# Antibody replacements against a P-II family nitrogen regulator

The target is a P-II family nitrogen regulator from Acidithiobacillaceae: MANAISWIRVTAIVRPQRMDQICDGLAELGVGGVTVSEVEGVGQQRGYSTLRSGAWYQSASHPKVQIETIVAADDADRVVALVTSNAATGEMGDGKIWLEPVLQVVSIREEDGS

The starting antibody Fv, numbered sequentially along each chain, is: VH: EVQLQQSGPVLVKPGASVKISCKASGYDFTKGFMHWVRQSNGKSLEWIGRINPENGTTSYKHNFKDKASLTVDKSSSTAYMELHSLTSEDSAVYYCARRSFDYWGQGTTLTVSS VL: QAVVTQESALTTSPGETVTLTCRSSTGAVADYGIANWVQEKPDHLFTGLIAGTTYRIPGVPARFSGSLIGDKAALTITGAQTEDEAIYFCALLINKQWVFGGGTKLTVL

Predicted complex (target, then binder):
């Protein structure tokens, strides 16, 4: 039996300036429902500000955008290719994308035409 | 096997309206946009607009906003484009194309002649 | 408004690598847009090749690849074959609207 996974959640952390082109592209691929969140990335940095008065004075963090969508498994490669090609700038900090299997997707609607 | 079957060629007089159909088979019609594109002079392609078959929402290129009206019938998996106030400049071959332009209909030749 | 420019014609030979380009008047494709590539064979036979700039559509031969080169989108055919003689269109998504280039006639001799 080869029918293990029907749905995949695609999650990407990307630079804010790439959000609009990625979201536009996902819409054109026919990807239903895209969730976007503002997040902060804290990772490898050149240094932190010195603590002031025994407390952390400043921590370098970088604003990022989390883009999330659930797609049919056979659409996942197309989505990953779109996001990676449009998120990349060639610089450190371009982000990450990952895939997770989803057991079931249920639309929250009263009528779906049986 | 994905197929997009368009209605046959049309000859009309200036000022008329025409409705072109595009019947989809071999995939879930509600997944992904249906685009309409015209080819004039056998060479140049112009994007007219697209419709989301799931909810009927549309987007049009600015110069086609008053020229074209896109609709779908989910029960028959058919997309429609109505063209209004036709002139000889609207003579072209009109195509439906799904999603990322991966599959195209065979084209519908429209001739507007007095 | 946005103009999408492609080479009008290119000639190659069987087995050669050829690259077609697609440029936008509005700036570097990488900074705003998504490129799709479509092949037109005789009698208006259109098929998609590349979506999302780099995604090869299932069933398209592996010799076709999409990429970004400098400011442009690119379609590369690695090891061209005689059946690749066709017109190739790019389409760029600019401000939520698709704009097609004028097409490149590829001749394979």
């Amino acid at each position: 039996m080869a029918n293990a996974i029907s749905w995949i959640r695609v999650t990407a952390i990307v630079r804010p300036q790439r959000m609009d082109q990625i979201c536009d592209g996902l819409a054109e691929l026919g990807v239903g429902g895209v969730t976007v969140s503002e997040v902060e990335g804290v990772g490898q940095q050149r240094g932190y500000s010195t603590l002031r008065s025994g407390a952390w004075y400043q921590s370098a963090s970088h604003p990022k955008v989390q883009i999330e969508t659930i797609v049919a498994a056979d659409d996942a490669d197309r989505v990953v290719a779109l996001v990676t090609s449009n998120a990349a700038t060639g610089e450190m900090g371009d982000g990450k994308i990952w895939l997770e299997p989803v057991l079931q997707v249920v639309s929250i609607r009263e009528e779906d035409g049986s | 096997e994905v197929q997009l079957q368009q209605s046959g060629p049309v000859l009309v007089k200036p000022g008329a309206s025409v409705k072109i159909s595009c019947k989809a088979s071999g995939y879930d019609f509600t997944k992904g946009f249906m685009h309409w594109v015209r080819q004039s002079n056998g060479k140049s392609l112009e994007w007219i607009g697209r419709i989301n078959p799931e909810n009927g929402t549309t987007s049009y290129k600015h110069n086609f906003k008053d020229k074209a009206s896109l609709t779908v019938d989910k029960s028959s998996s058919t997309a429609y484009m109505e063209l209004h106030s036709l002139t000889s400049e609207d003579s072209a071959v009109y195509y439906c194309a799904r999603r990322s332009f991966d599959y195209w209909g065979q084209g519908t030749t429209l001739t507007v002649s007095s | 408004q946005a103009v999408v420019t492609q080479e009008s014609a290119l000639t190659t030979s069987p087995g050669e690598t050829v690259t077609l380009t697609c440029r936008s008047s509005t700036g570097a494709v990488a900074d705003y847009g998504i490129a799709n590539w479509v092949q037109e064979k005789p009698d208006h036979l259109f098929t998609g090749l590349i979506a999302g700039t780099t995604y090869r559509i299932p069933g398209v031969p592996a010799r076709f690849s999409g990429s970004l080169i400098g400011d442009k989108a690119a379609l590369t055919i690695t090891g061209a074959q005689t059946e690749d003689e066709a017109i190739y269109f790019c389409a760029l998504l600019i401000n939520k609207q698709w704009v097609f280039g004028g097409g490149t006639k590829l001749t394979v001799l």

All structures and binding effects here are computed, not measured, and may be mistaken.

## Round 1: heavy F33K and E54K

Q: How do heavy F33K (CDR-H1) and E54K (CDR-H2) compare with the start?

A: The pair is predicted to bind better and becomes the current lead. Phe33 packs against the target's Ala27 and Glu28, whereas Lys33 hydrogen-bonds to the Ala27 backbone. Lys54 brushes the target's tail, which Glu54 does not steadily reach. Heavy Arg50 gains a salt bridge to target Glu28, and heavy Arg99 a bond to the Leu29 backbone. Added positive charge may suit this acidic surface, but neither replacement is tested alone.

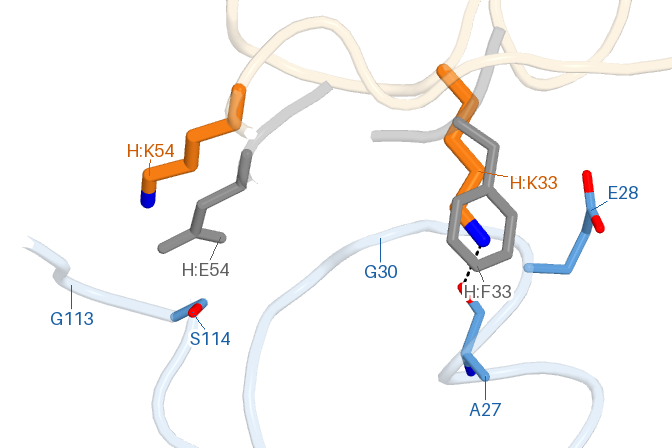
Heavy F33K and E54K with target Ala27, Glu28 and Gly113, showing old side chains gray, new ones orange and target residues blue. Dashes in these pictures mark polar contacts in a single prediction; the text goes by what most predictions agree on, which may be fewer bonds.

## Round 2: light Y32F and Y55R

Q: What follows from light Y32F (CDR-L1) with Y55R (CDR-L2)?

A: The calculation strongly disfavors them and finds no reliable pose. In the current lead, Tyr32 grazes target Gln21, while Tyr55 lies against the helix bearing Asp77, Arg78 and Ala81. Arginine might disrupt that packing and repel Arg78, though the missing Tyr32 hydroxyl could also matter.

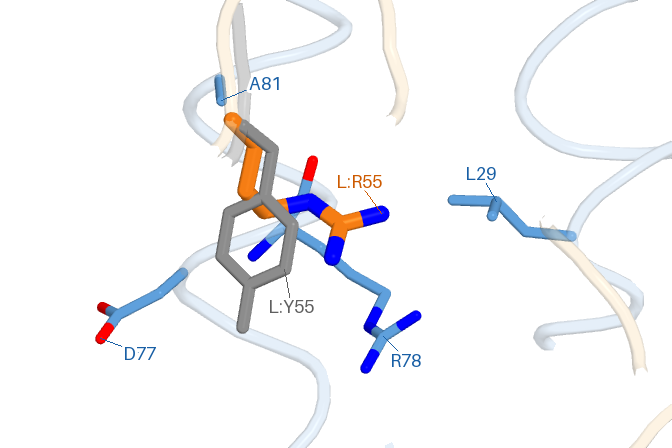
Light Y55R, overlaid on the earlier pose, with target Asp77, Arg78 and Ala81.

## Round 3: light D31H

Q: How does light D31H, in CDR-L1, fare?

A: It scores below the current lead. Asp31 only skims target Gln21 here; histidine skims Gln21 and Arg18, and heavy Arg99 loses its bond to the Leu29 backbone. Asp31 forms a salt bridge with Arg18 in the starting model, so negative charge probably helps.

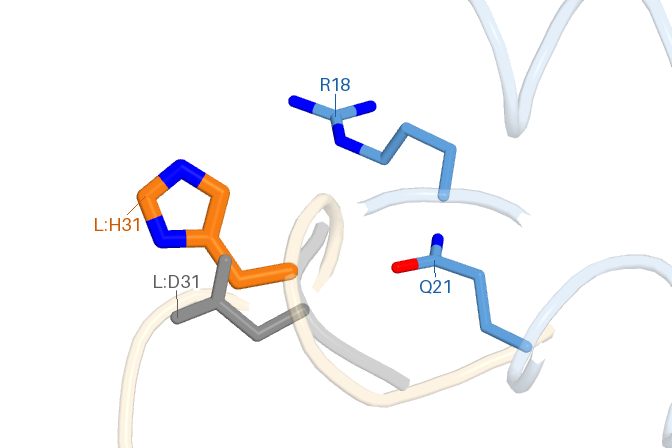
Light D31H with target Arg18 and Gln21.

## Round 4: heavy G32S and light G33D

Q: What happens with heavy G32S (CDR-H1) and light G33D (CDR-L1)?

A: Predicted binding is far worse, with no dependable pose. The heavy glycine sits at the edge of target Leu29, and the light one near Gln21 and Asn86. Either may provide clearance or a backbone bend that larger residues cannot.

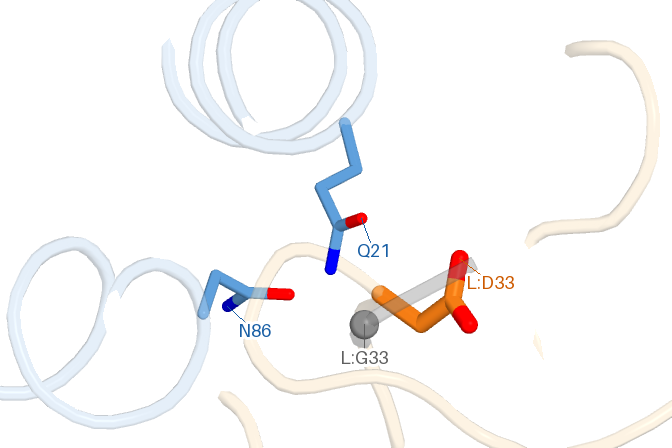
Light G33D, overlaid on the earlier pose, with target Gln21 and Asn86.

## Round 5: light T54S

Q: What does light T54S do in CDR-L2?

A: It is favored by the calculation and joins the current lead. Thr54 hardly meets target Ala81 and Ser85, but Ser54 hydrogen-bonds to Ser85, and light Thr53 now packs there too. Dropping threonine's methyl branch may let the loop settle against the helix.

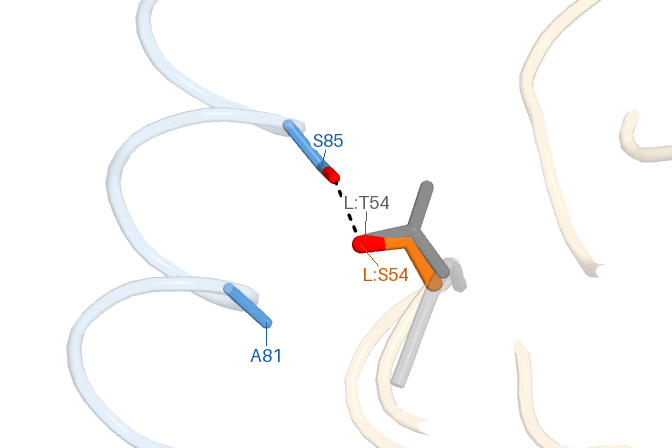
Light T54S with target Ala81 and Ser85.

## Round 6: light I34F

Q: What is the effect of light I34F, in CDR-L1?

A: It scores far below the current lead, and its placement is uncertain. Ile34 nestles against Gly25 and Leu82, between two target helices. A rigid aromatic ring is probably too large for that space.

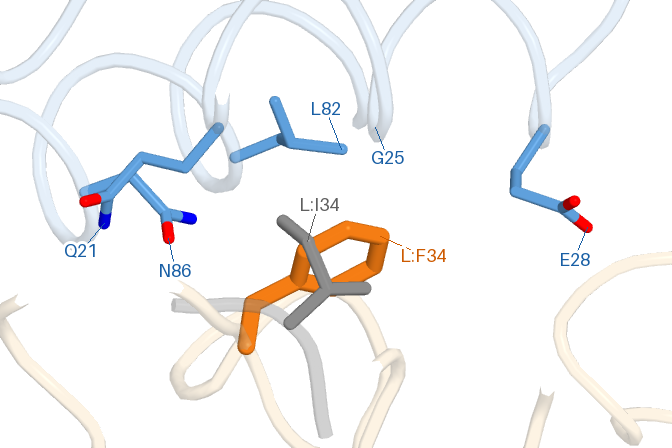
Light I34F with target Gly25, Leu82 and Asn86.

## Round 7: light A30L and D31S

Q: How do light A30L and D31S perform together in CDR-L1?

A: They are predicted to bind much worse and yield no trustworthy pose. The Ala30 backbone hydrogen-bonds to target Arg18 and Gln21, with Asp31 alongside. Leucine could crowd this close approach, while serine, like histidine earlier, removes the negative charge.

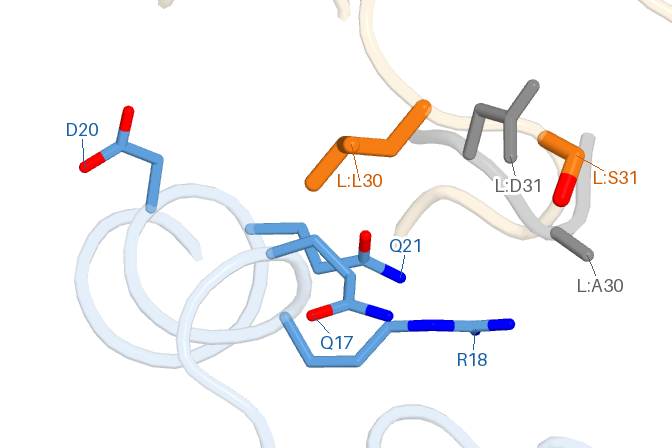
Light A30L and D31S, overlaid on the earlier pose, with target Arg18 and Gln21.

## Round 8: light G52Y

Q: Where does light G52Y, in CDR-L2, leave the design?

A: Far below the current lead in the calculation. Gly52 lies lightly against target Ala81, Leu82, Ser85 and Asn86. Tyrosine packs against Leu29, Arg78 and Leu82, but hydrogen bonds vanish from heavy Arg99 to Leu29, heavy Ser100 to Arg78 and light Ser54 to Ser85. The ring seems to displace its neighbors.

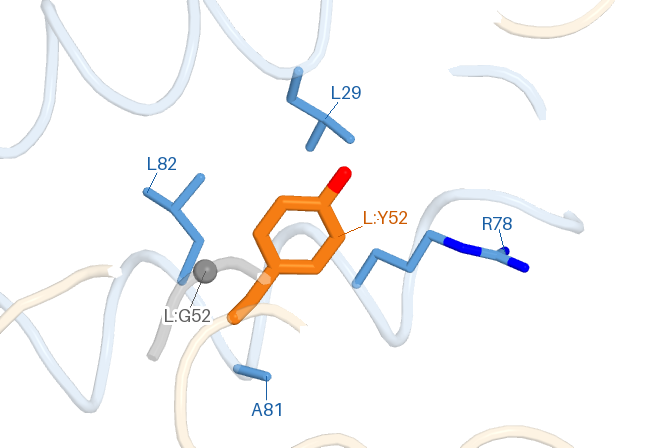
Light G52Y with target Leu29, Arg78 and Leu82.

## Round 9: heavy K33M

Q: What comes of heavy K33M, in CDR-H1?

A: It is predicted to bind better and is carried forward. Methionine gives up lysine's bond to the target's Ala27 backbone and only brushes Ala27, Glu28 and Gly30; heavy Arg50 also stops packing against Glu28. These contacts do not explain the gain, but position 33 evidently needs no positive charge.

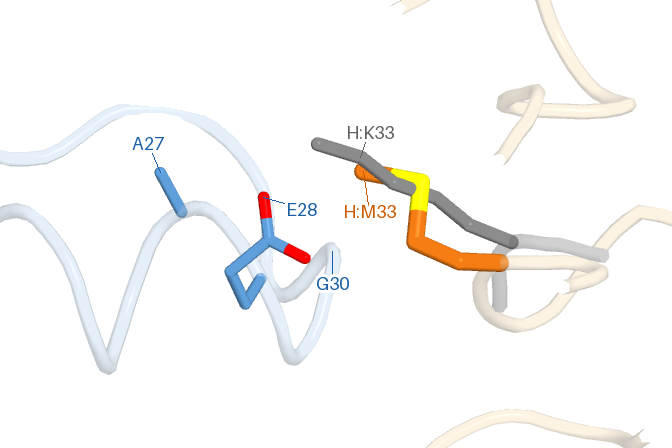
Heavy K33M with target Ala27, Glu28 and Gly30.

## Round 10: light N95S

Q: How is light N95S, in CDR-L3, judged?

A: It scores about level, so Asn95 stays. Neither side chain holds a target contact. Elsewhere, heavy Met33 and Arg99 gain packing against target Glu28 and Arg78 respectively, while heavy Lys54 leaves Asp112.

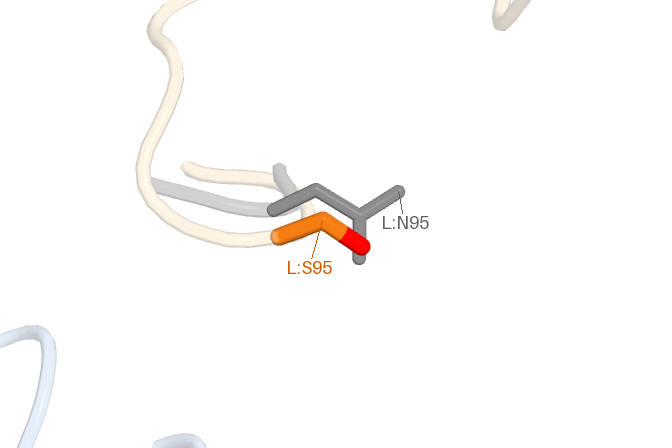
Light N95S, with no target residue close enough to draw.

## Round 11: heavy S100L and light W98H

Q: What results from heavy S100L (CDR-H3) with light W98H (CDR-L3)?

A: The pair scores above the current lead and replaces it. Heavy position 100 trades a hydrogen bond to target Arg78 for packing against Glu28 and Leu29. Light His98 retains tryptophan's hydrogen bond to Glu28 without its packing. Heavy His35 and the Met33 backbone gain bonds to Glu28, though light Leu93 loses that residue and heavy Lys54 loses Asp112. Leucine may supply nonpolar cover while the smaller ring makes room, but their contributions cannot be separated.

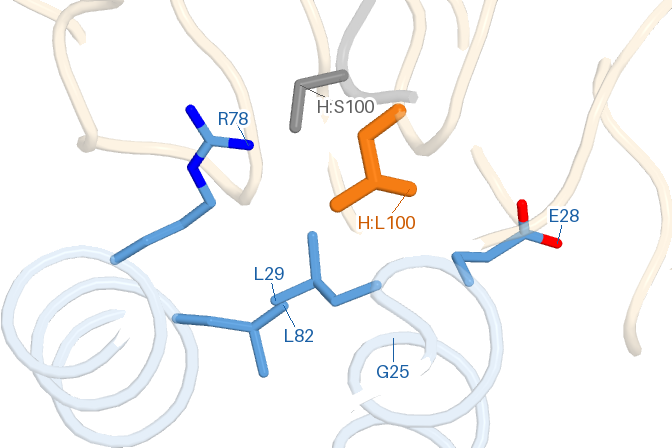
Heavy S100L with target Glu28, Leu29 and Arg78.

## Round 12: heavy N52D

Q: How does heavy N52D, in CDR-H2, compare?

A: Predicted binding is essentially unchanged, and Asn52 remains. Neither residue steadily touches the target, so the new charge probably has no partner.

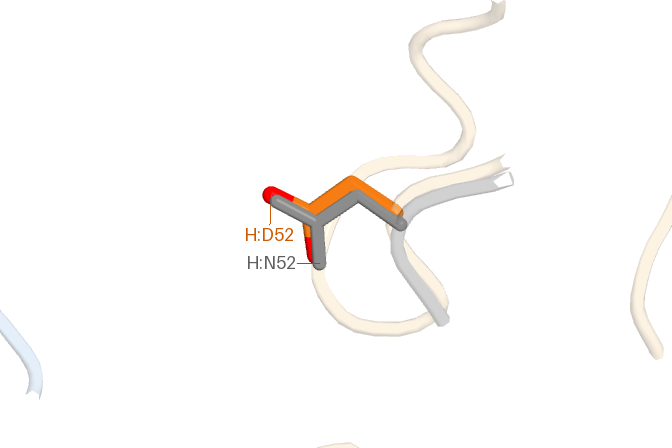
Heavy N52D, with no target residue close enough to draw.

## Round 13: light G52R and Y55E

Q: What do light G52R and Y55E do in CDR-L2?

A: They are heavily disfavored, and no convincing pose emerges. The Gly52 backbone now hydrogen-bonds to target Asn86, and arginine may crowd this spot as tyrosine seems to. Glu55 could pair with target Arg78, but it sacrifices the ring and sits near Asp77. Either replacement could be responsible.

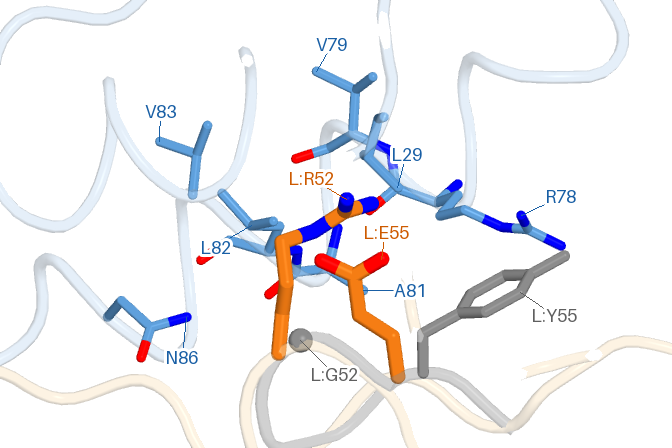
Light G52R and Y55E, overlaid on the earlier pose, with target Arg78, Leu82 and Asn86.

## Round 14: heavy R50T and light Y55L

Q: How do heavy R50T (CDR-H2) and light Y55L (CDR-L2) fare?

A: They are predicted to bind worse. Thr50 loses arginine's salt bridge to target Glu28, and Leu55 covers Arg78 and Ala81 but not Asp77. Salt bridges from heavy Arg99 to Asp75 and heavy Asp102 to Arg78 also disappear. A new backbone bond from heavy Leu100 to Glu28 and less repulsion between heavy Arg98 and target Arg78 apparently cannot compensate.

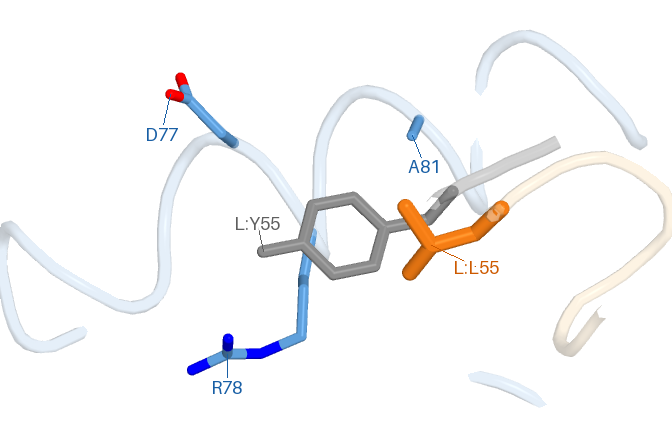
Light Y55L with target Asp77, Arg78 and Ala81.

## Round 15: heavy D28T

Q: What is the outcome of heavy D28T, in CDR-H1?

A: The calculation is indifferent, so Asp28 is kept. Neither residue makes a lasting target contact, which suggests a peripheral position.

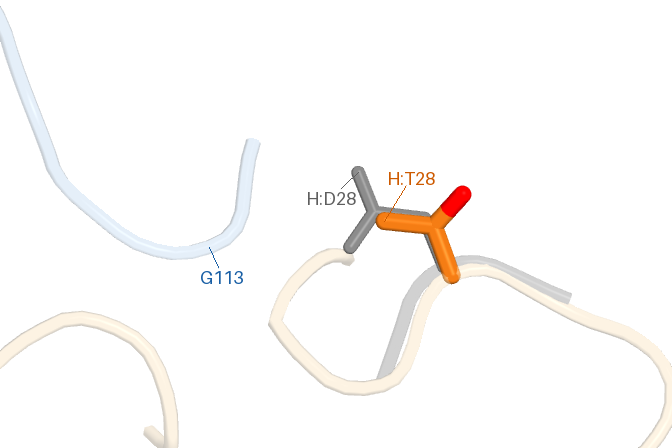
Heavy D28T with target Gly113.

## Round 16: light S54D

Q: What does light S54D bring to CDR-L2?

A: It roughly ties with the current lead, which keeps Ser54. Aspartate also hydrogen-bonds to target Ser85 and, like serine, lacks threonine's methyl branch. Shifts elsewhere may cancel out: heavy Leu100 and light Gly33 gain backbone bonds to Glu28 and Gln21, while heavy Arg99 loses its Asp75 salt bridge and Leu100 its Leu29 packing.

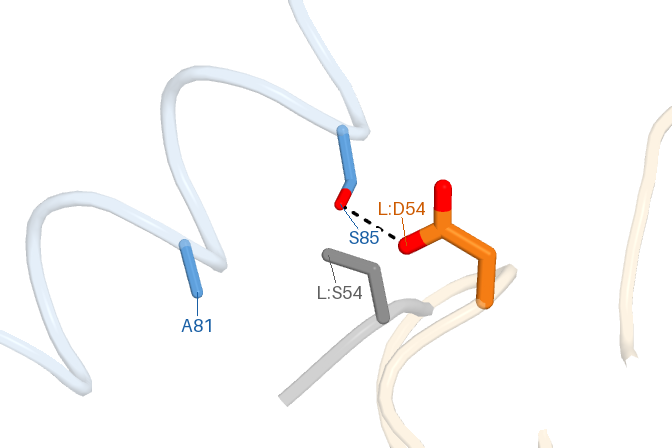
Light S54D with target Ala81 and Ser85.

## The final design

The best design overall comes from round 11 and carries heavy F33M, E54K and S100L with light T54S and W98H. It is predicted to bind far better than the start, with a confidently modelled interface.

Its sequence is: VH: EVQLQQSGPVLVKPGASVKISCKASGYDFTKGMMHWVRQSNGKSLEWIGRINPKNGTTSYKHNFKDKASLTVDKSSSTAYMELHSLTSEDSAVYYCARRLFDYWGQGTTLTVSS VL: QAVVTQESALTTSPGETVTLTCRSSTGAVADYGIANWVQEKPDHLFTGLIAGTSYRIPGVPARFSGSLIGDKAALTITGAQTEDEAIYFCALLINKQHVFGGGTKLTVL

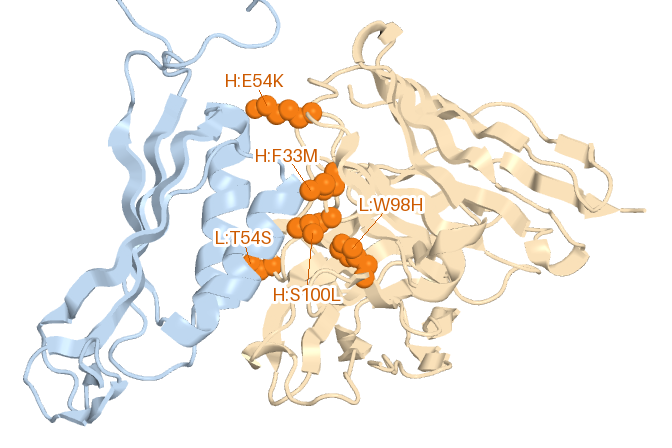
The final complex, with the target pale blue, the binder pale orange and side chains that differ from the start as orange spheres.

## What this target wants

The predictions favor surrounding target Glu28 with a positive charge at heavy Arg50, hydrogen-bond donors at heavy His35 and light His98, and nonpolar side chains at heavy Met33 and Leu100. Complementary charges ring the site: heavy Lys31 meets target Asp74 and Asp75, heavy Arg99 meets Asp75, heavy Asp102 meets Arg78, light Asp31 meets Arg18, and light Lys96 meets Asp24.

On the light chain, they favor serine or aspartate at 54 for bonding to target Ser85, and isoleucine over phenylalanine at 34. Tyr55 appears worth keeping against target Asp77, Arg78 and Ala81, although it is only ever replaced alongside another residue.

Above all, the predictions argue against bulk at light 34 and 52, and against removing the charge at light 31. Paired replacements also suggest, less firmly, keeping light Ala30, light Gly33 and heavy Gly32 small.